User: The target is ferrous iron transport protein A from an Elusimicrobiota bacterium.

Target sequence: MEITLSKAKNAKLKVIKINGGRNMIAKLYSMGIYEGVDIEKLVSYSKGPVVIKVLNSQIAIGHNMAEKIVVKEMN

Starting antibody Fv, each chain numbered sequentially: VH: EVQLVESGGGLVQPGGSLRLSCAASGFSSSNSTFHWVRQAPGKGLEWVASIYLGSGSTSYADSVKGRFTISADTSKNTAYLQMNSLRAEDTAVYYCARSTKLKIPDEDDDVTAFYWGQGTLVTVSS VL: DIQMTQSPSSLSASVGDRVTITCRASQSIGNYLAWYQQKPGKAPKLLIYSASYLESGVPSRFSGSRSGTDFTLTISSLQPEDFATYYCQQFIDDLIWTFGQGTKVEIK

Predicted structure:
Amino acid sequence: MEITLSKAKNAKLKVIKINGGRNMIAKLYSMGIYEGVDIEKLVSYSKGPVVIKVLNSQIAIGHNMAEKIVVKEMN
Amino acid sequence: EVQLVESGGGLVQPGGSLRLSCAASGFSSSNSTFHWVRQAPGKGLEWVASIYLGSGSTSYADSVKGRFTISADTSKNTAYLQMNSLRAEDTAVYYCARSTKLKIPDEDDDVTAFYWGQGTLVTVSS
Amino acid sequence: DIQMTQSPSSLSASVGDRVTITCRASQSIGNYLAWYQQKPGKAPKLLIYSASYLESGVPSRFSGSRSGTDFTLTISSLQPEDFATYYCQQFIDDLIWTFGQGTKVEIK
């Protein structure tokens, strides 16, 4: 059930774990991305960036960061 | 879910007017661009007009300049295409599209997300 | 203005064939080029973003590449569901878009 954000389907997702260093975790937190938050994956390009919705805003996540964010599909 | 729903298409006589709407949902629209793209029967895709919501900047294809006006109401998350002085060659399916250009954190690159509606048919005929 | 010259206008191919479609930009557009697939009565479907990135759910038999101002869409092994019309589109200035004239891929 757990999968990286880069490989997840375009769906409503819950962030389970962030497998990055302290600086990456802080950057993601400043954008509203942290363990337990609900997000929606809107657009995904293979081996490229991901576009997600957090609250009512679109945010881009680079491929390398998306590989380090573990999510699961919400029902 | 991001959705674009076009409406306002129909049958109109040459010289007439018609107003198309594109209702968007799913996210805030302030940093997005709306586009109208048309396709005449049996023909290719033709870009018509765009409006960037951040500045209100607009652009038009030469084939429609002076006759068509693109506008937006950000409070309704809706774009419009006012079509005046319609001609037979304006007969087409009109698609609304939306794009959002986003900065990728810690990178020099950007990414553009594209969204498309299903189209609305405009027929200009005597 | 930027012109997008797409070729061929149509082609006939058999299932399993390798298909190549090209687009040439009249000036530099970097990687700001998208490829779309369109079937009759449907809106265009994005296949490839920024010359070479596949949209989610697009089969890996599709690929895109760039050499200068020349862009190529390749289908490595044509399938029955790939018979459609394909368009390139530049978006370097997101206020002005240009589409190629399209390539209709037909079953031989």

Every structure and binding outcome here is predicted, not measured.

Evaluate the effect on predicted affinity of heavy-chain phenylalanine 27 to isoleucine with light-chain tyrosine 49 to valine.

Reply: Predicted affinity increases, and this candidate becomes the parent. The smaller side chains keep their partners, Ile27 against target Gln58 and Val49 against target Tyr45. Light-chain Glu55 now also meets that tyrosine, and light-chain Tyr53 trades target Lys47 for Pro49, although the heavy chain loses some contact. Neither mutation can be credited alone.

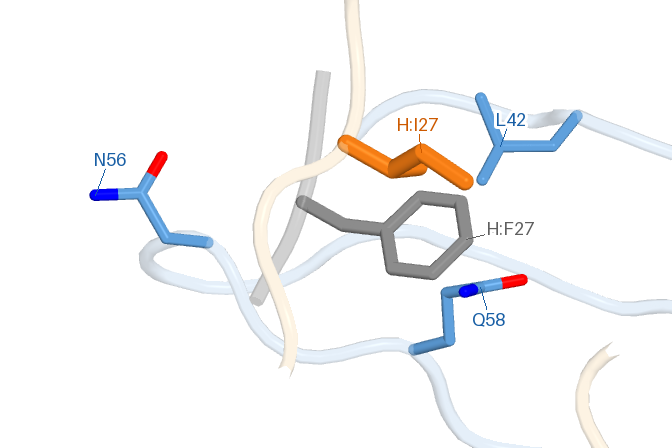
Heavy-chain phenylalanine 27 to isoleucine, with the old side chain gray, the new one orange, and target Leu42, Asn56 and Gln58 blue. Here and below, any dashes link polar atoms that lie close in one sampled model; the description keeps to bonds found in a majority of the models.

User: Good or bad for predicted binding: heavy-chain proline 105 to isoleucine and threonine 112 to aspartate, with light-chain valine 49 to tyrosine and glutamate 55 to lysine?

Reply: Bad, as modelled, so the parent stays. Ile105 reaches more of the target than proline did, and the other mutated positions keep their contacts with target Tyr45. Heavy-chain Asp106 stops resting on target Lys27, and light-chain Tyr53 leaves target Pro49. These contacts do not identify the culprit.

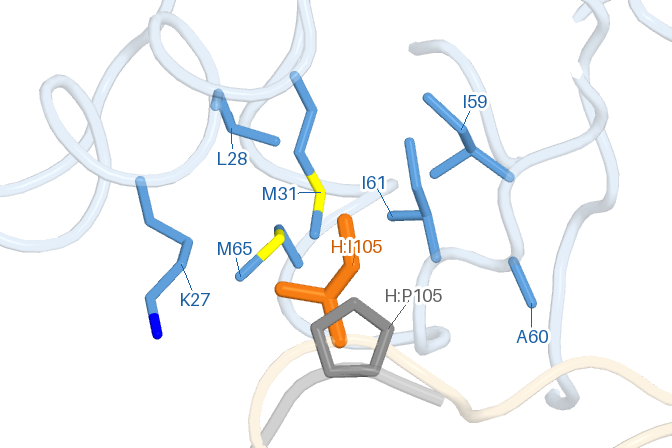
Heavy-chain proline 105 to isoleucine, near target Lys27, Met31, Ile59 and Met65.

User: Does predicted binding improve with heavy-chain isoleucine 27 to glycine and isoleucine 104 to valine, plus light-chain tyrosine 53 to leucine and serine 56 to histidine?

Reply: No, it is predicted to bind far worse. Gly27 only grazes target Gln58, and neighbouring heavy-chain Gly26 loses its hydrogen bond to target Lys53. Leu53 keeps target Tyr45 but gives up Gly48 and Pro49. Val104 and His56 retain their contacts, so the losses at 27 and 53 are the likelier causes.

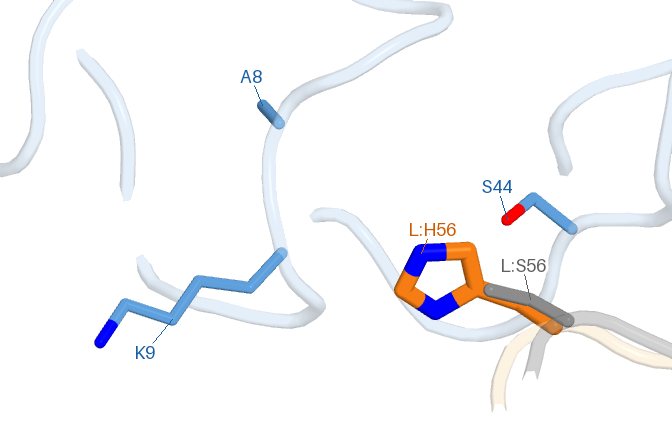
Light-chain serine 56 to histidine, near target Ala8, Lys9 and Ser44.

User: True or false: predicted binding weakens with heavy-chain lysine 103 to threonine, aspartate 106 to tyrosine and threonine 112 to methionine, plus light-chain leucine 54 to glutamate.

Reply: True, it is predicted to be far weaker. Tyr106 touches target Lys27 and Met65 and hydrogen-bonds to the Asn23 backbone, but cannot keep aspartate's salt bridge to Lys27. That lost charge pair may matter, though the other mutations could carry costs despite unchanged contacts.

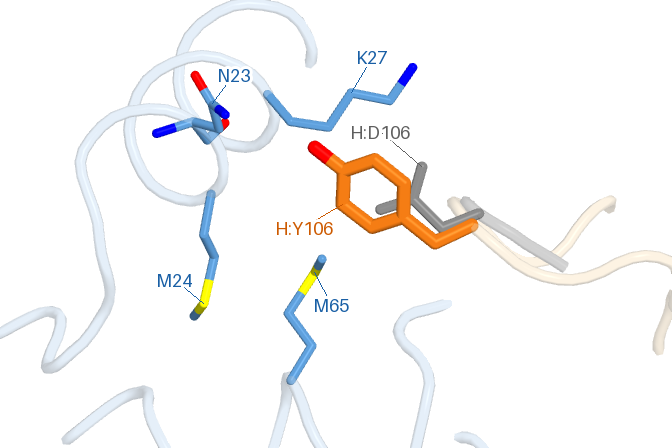
Heavy-chain aspartate 106 to tyrosine, near target Asn23, Lys27 and Met65.

User: Evaluate heavy-chain serine 29 to aspartate, lysine 103 to glutamate, glutamate 107 to leucine and tyrosine 115 to arginine.

Reply: Predicted affinity falls sharply, and no reliable bound arrangement emerges. Of these positions, only Tyr115 is well engaged in the parent, lying against target Val43 and hydrogen-bonding to Gln58. Replacing its ring with a flexible, charged group is a plausible but unisolated cause.

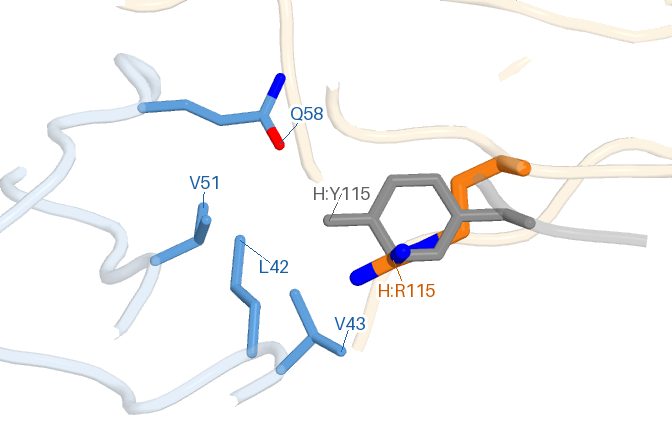
Heavy-chain tyrosine 115 to arginine, near target Val43, Val51 and Gln58.

User: Good or bad: heavy-chain serine 28 to glycine, leucine 102 to threonine and glutamate 107 to glycine, with light-chain serine 56 to arginine?

Reply: Very bad for predicted binding, and the antibody cannot be placed with confidence. In the parent, Leu102 covers target Val51, Gln58 and Ala60, while Ser56 sits against target Ser44. Shorter, polar threonine may cover that strand surface poorly, and arginine may crowd its site.

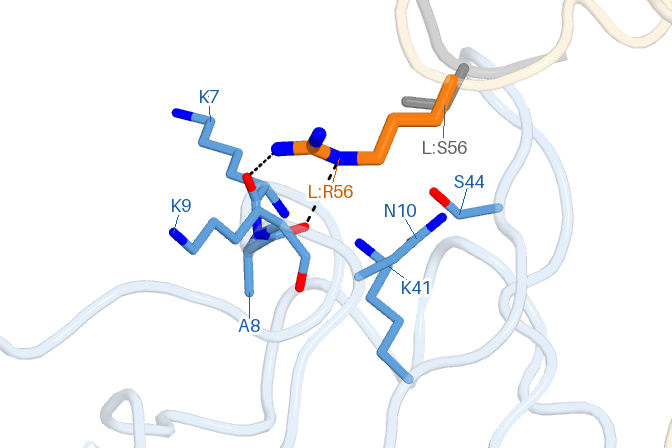
Light-chain serine 56 to arginine, near target Lys9, Lys41 and Ser44.

User: Quick question: does heavy-chain valine 111 to tyrosine improve predicted binding?

Reply: No, predicted binding is far worse. Valine fits against target Tyr45 and Pro49, and this mutation alone leaves no dependable model of the complex. The space probably cannot hold an aromatic ring.

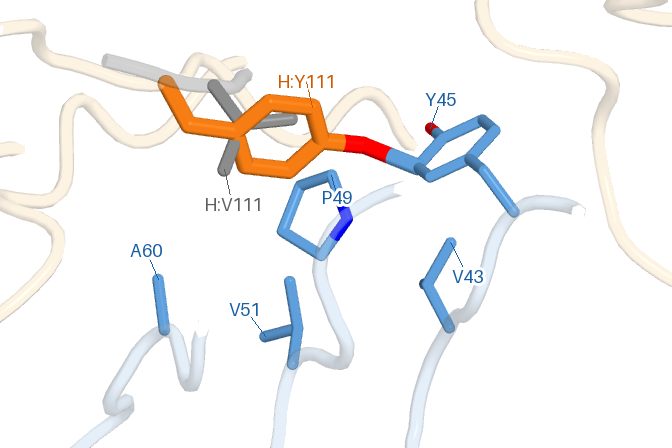
Heavy-chain valine 111 to tyrosine, near target Tyr45, Pro49 and Val51.

User: True or false: heavy-chain proline 105 to isoleucine, alone, weakens predicted binding.

Reply: False, predicted binding strengthens, and this becomes the parent. Proline touches only target Met31, whereas isoleucine also reaches Lys27, Ile59 and Met65, a largely nonpolar patch spanning helices and a strand. It also makes a main-chain hydrogen bond with target Ala60, plausibly through the amide hydrogen that proline lacks. The earlier candidate containing Ile105 therefore probably suffered from its accompanying mutations.

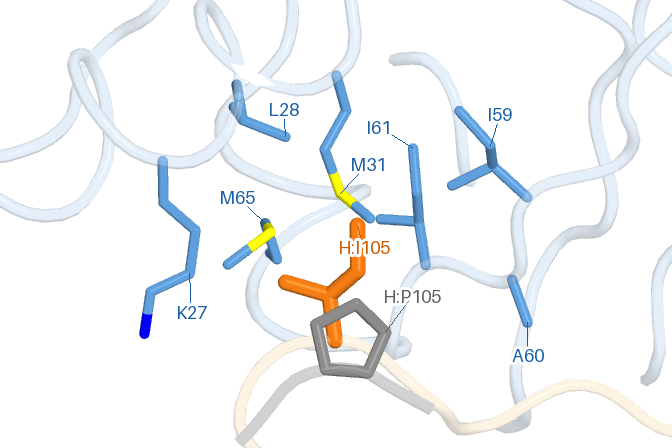
Heavy-chain proline 105 to isoleucine, near target Met31, Ile59, Ala60 and Met65.

User: Evaluate heavy-chain serine 28 to threonine.

Reply: There is no discernible effect on predicted affinity, so the parent stays. Serine hydrogen-bonds to the backbone of target Asn56, while threonine merely brushes that residue. Those bonds appear to contribute little.

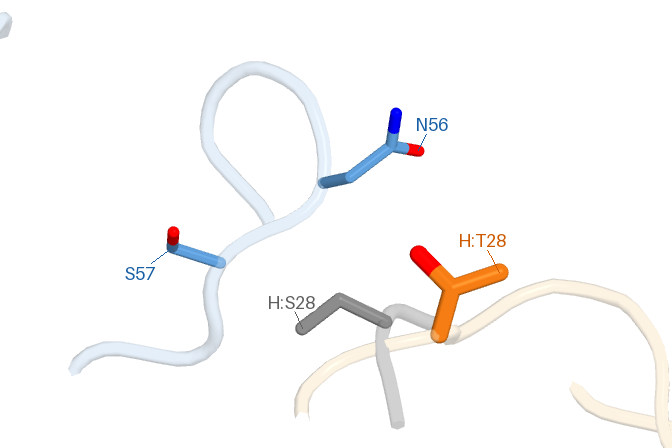
Heavy-chain serine 28 to threonine, near target Asn56 and Ser57.

User: Good or bad: heavy-chain valine 111 to methionine?

Reply: Bad for predicted binding. Methionine keeps target Tyr45 and Pro49 and adds Val51 and Ala60. However, heavy-chain Thr112 loses its backbone hydrogen bond to target Tyr45, and heavy-chain Asp106 its packing against target Lys27. As with tyrosine, extra bulk seems to disturb the loop's fit.

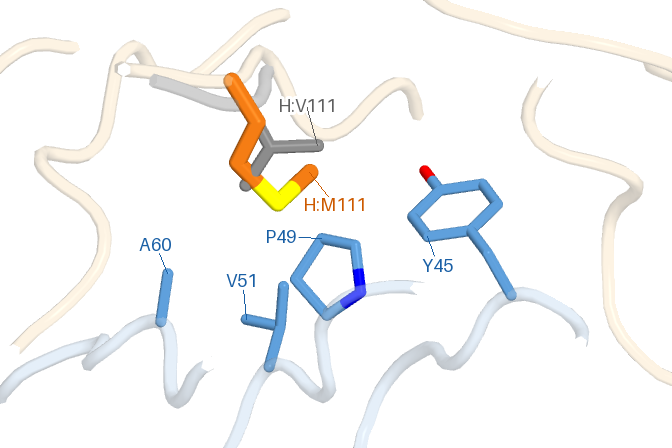
Heavy-chain valine 111 to methionine, near target Tyr45, Pro49, Val51 and Ala60.

User: Do heavy-chain isoleucine 105 to glutamate and aspartate 106 to glutamine improve predicted binding?

Reply: No, it is predicted to bind worse. The salt bridge to target Lys27 moves from position 106 to 105, and the bond with target Ala60 survives. But Glu105 misses target Ile59 and Met65, suggesting that this patch prefers a hydrophobic side chain.

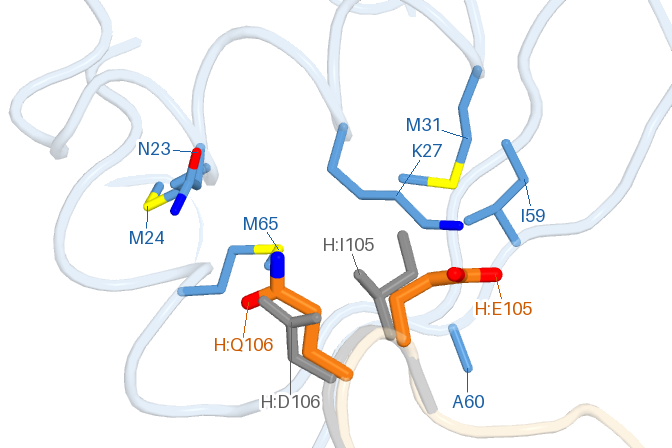
Heavy-chain isoleucine 105 to glutamate and aspartate 106 to glutamine, near target Lys27, Met31 and Met65.

User: True or false: heavy-chain isoleucine 27 to phenylalanine with serine 28 to threonine weakens predicted binding.

Reply: False; predicted binding barely shifts, and the parent stays. Phe27 rests on target Gln58 just as isoleucine does, and Thr28 hydrogen-bonds to target Asn56. Either hydrophobic residue seems adequate at 27.

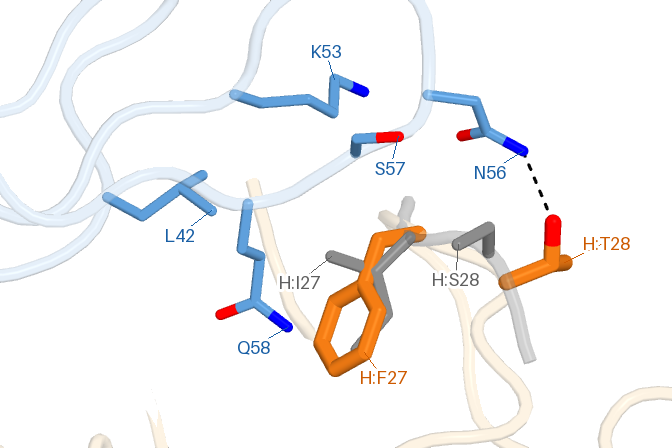
Heavy-chain isoleucine 27 to phenylalanine and serine 28 to threonine, near target Asn56 and Gln58.

User: Evaluate that same pair together with heavy-chain glutamate 107 to tyrosine and light-chain glutamate 55 to glutamine.

Reply: Predicted affinity decreases. Tyr107 settles against target Gly62 and Gln55 keeps target Tyr45, while heavy-chain Asp106 loses its packing against target Lys27. Since the pair alone is neutral, the added mutations are the suspects, though the contacts give no clear reason.

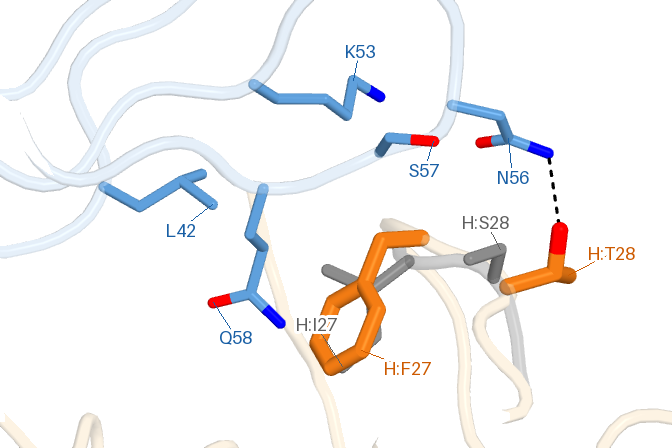
Heavy-chain isoleucine 27 to phenylalanine and serine 28 to threonine, near target Lys53, Asn56 and Gln58.

User: Good or bad: heavy-chain threonine 100 to arginine, leucine 102 to isoleucine, isoleucine 104 to lysine and threonine 112 to serine?

Reply: Very bad for predicted binding, with no trustworthy complex to inspect. In the parent, these residues engage target Gln58, Val51, Ala60, Pro49 and Tyr45. Long, charged side chains may disrupt Thr100's hydrogen bond and Ile104's nonpolar contact, but no single cause is isolated.

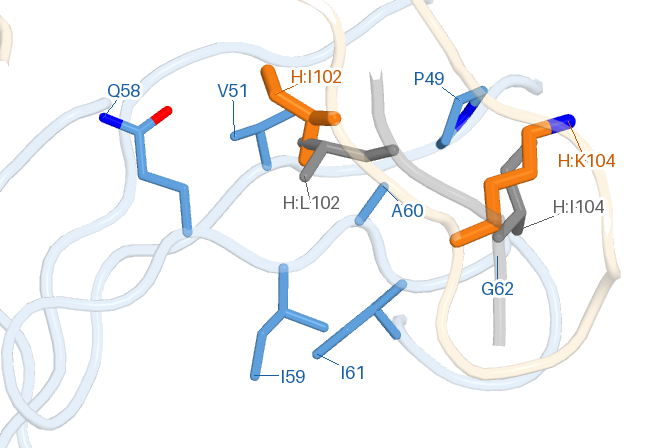
Heavy-chain leucine 102 to isoleucine and isoleucine 104 to lysine, near target Pro49, Val51 and Ala60.

User: Does predicted binding improve with heavy-chain lysine 101 to arginine, plus light-chain valine 49 to aspartate, glutamate 55 to lysine and phenylalanine 91 to tyrosine?

Reply: Yes, predicted binding goes up, and this becomes the parent. Asp49 still lies against target Tyr45 and adds a hydrogen bond that valine's side chain cannot make. Lys55 stays on that tyrosine, and light-chain Ser56 gains a bond to the backbone of target Ser44. Arg101 and Tyr91 make no lasting target contact. The new bonds may explain the gain, but the credit belongs to the set.

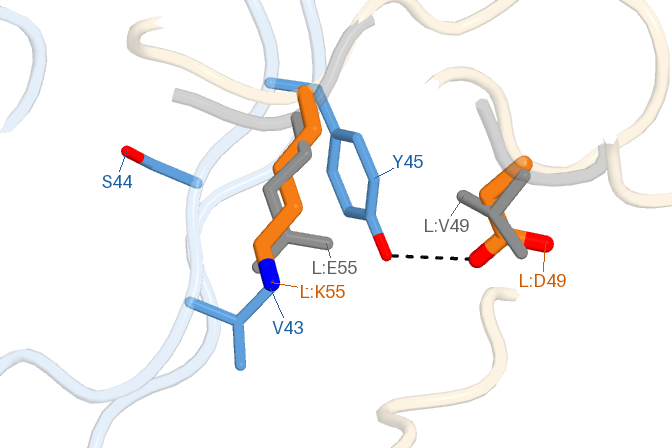
Light-chain glutamate 55 to lysine and valine 49 to aspartate, near target Val43, Ser44 and Tyr45.

User: True or false: heavy-chain serine 28 to valine with light-chain tyrosine 53 to aspartate weakens predicted binding.

Reply: True, it is predicted to be weaker. Position 28 only skims target Asn56 either way. Asp53, like leucine earlier, loses target Gly48 and Pro49, and hydrogen bonds from heavy-chain Thr112 and light-chain Ser56 also disappear. Tyrosine's broad ring probably suits this surface better.

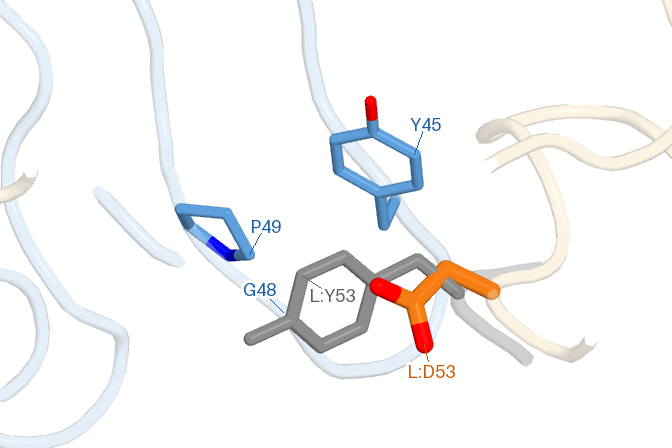
Light-chain tyrosine 53 to aspartate, near target Tyr45, Gly48 and Pro49.

User: Which candidate is best overall, and what does this target want?

Reply: The best is the current parent: VH: EVQLVESGGGLVQPGGSLRLSCAASGISSSNSTFHWVRQAPGKGLEWVASIYLGSGSTSYADSVKGRFTISADTSKNTAYLQMNSLRAEDTAVYYCARSTRLKIIDEDDDVTAFYWGQGTLVTVSS VL: DIQMTQSPSSLSASVGDRVTITCRASQSIGNYLAWYQQKPGKAPKLLIDSASYLKSGVPSRFSGSRSGTDFTLTISSLQPEDFATYYCQQYIDDLIWTFGQGTKVEIK

It carries heavy-chain Ile27, Arg101 and Ile105 with light-chain Asp49, Lys55 and Tyr91. Its interface is confidently modelled, and its predicted binding is far better than the starting antibody's.

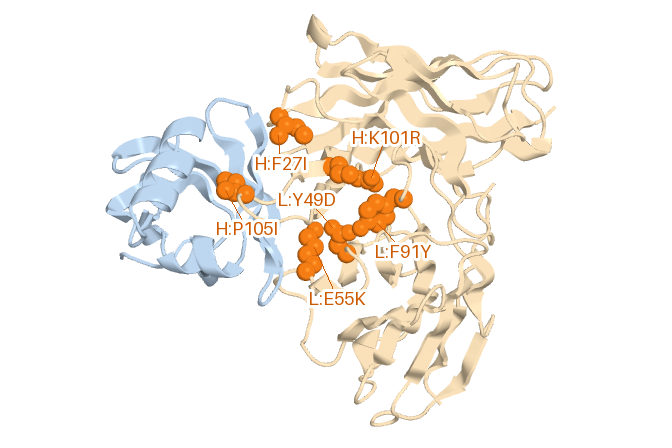
The final complex, with the target pale blue, the binder pale orange and the mutated side chains as orange spheres.

The predictions favor a heavy-chain CDR3 that lays nonpolar side chains along the target: Leu102 on target Val51 and Ala60, Ile104 and a compact Val111 on target Pro49, and Ile105 against target Met31, Ile59 and Met65, with its backbone bonded to Ala60. They also favor keeping heavy-chain Thr100 and Tyr115 hydrogen-bonded to target Gln58, a hydrophobic residue at heavy-chain 27, and heavy-chain Asp106 near target Lys27.

On the light chain, they favor surrounding target Tyr45 with an aromatic ring at 53 and probably a hydrogen-bond acceptor at 49, while 54 and 56 pair with the target's backbone. They disfavor extra bulk at heavy-chain 111 and, less certainly because those mutations came in groups, shrinking light-chain Tyr53 or putting charge at heavy-chain 104 and 105.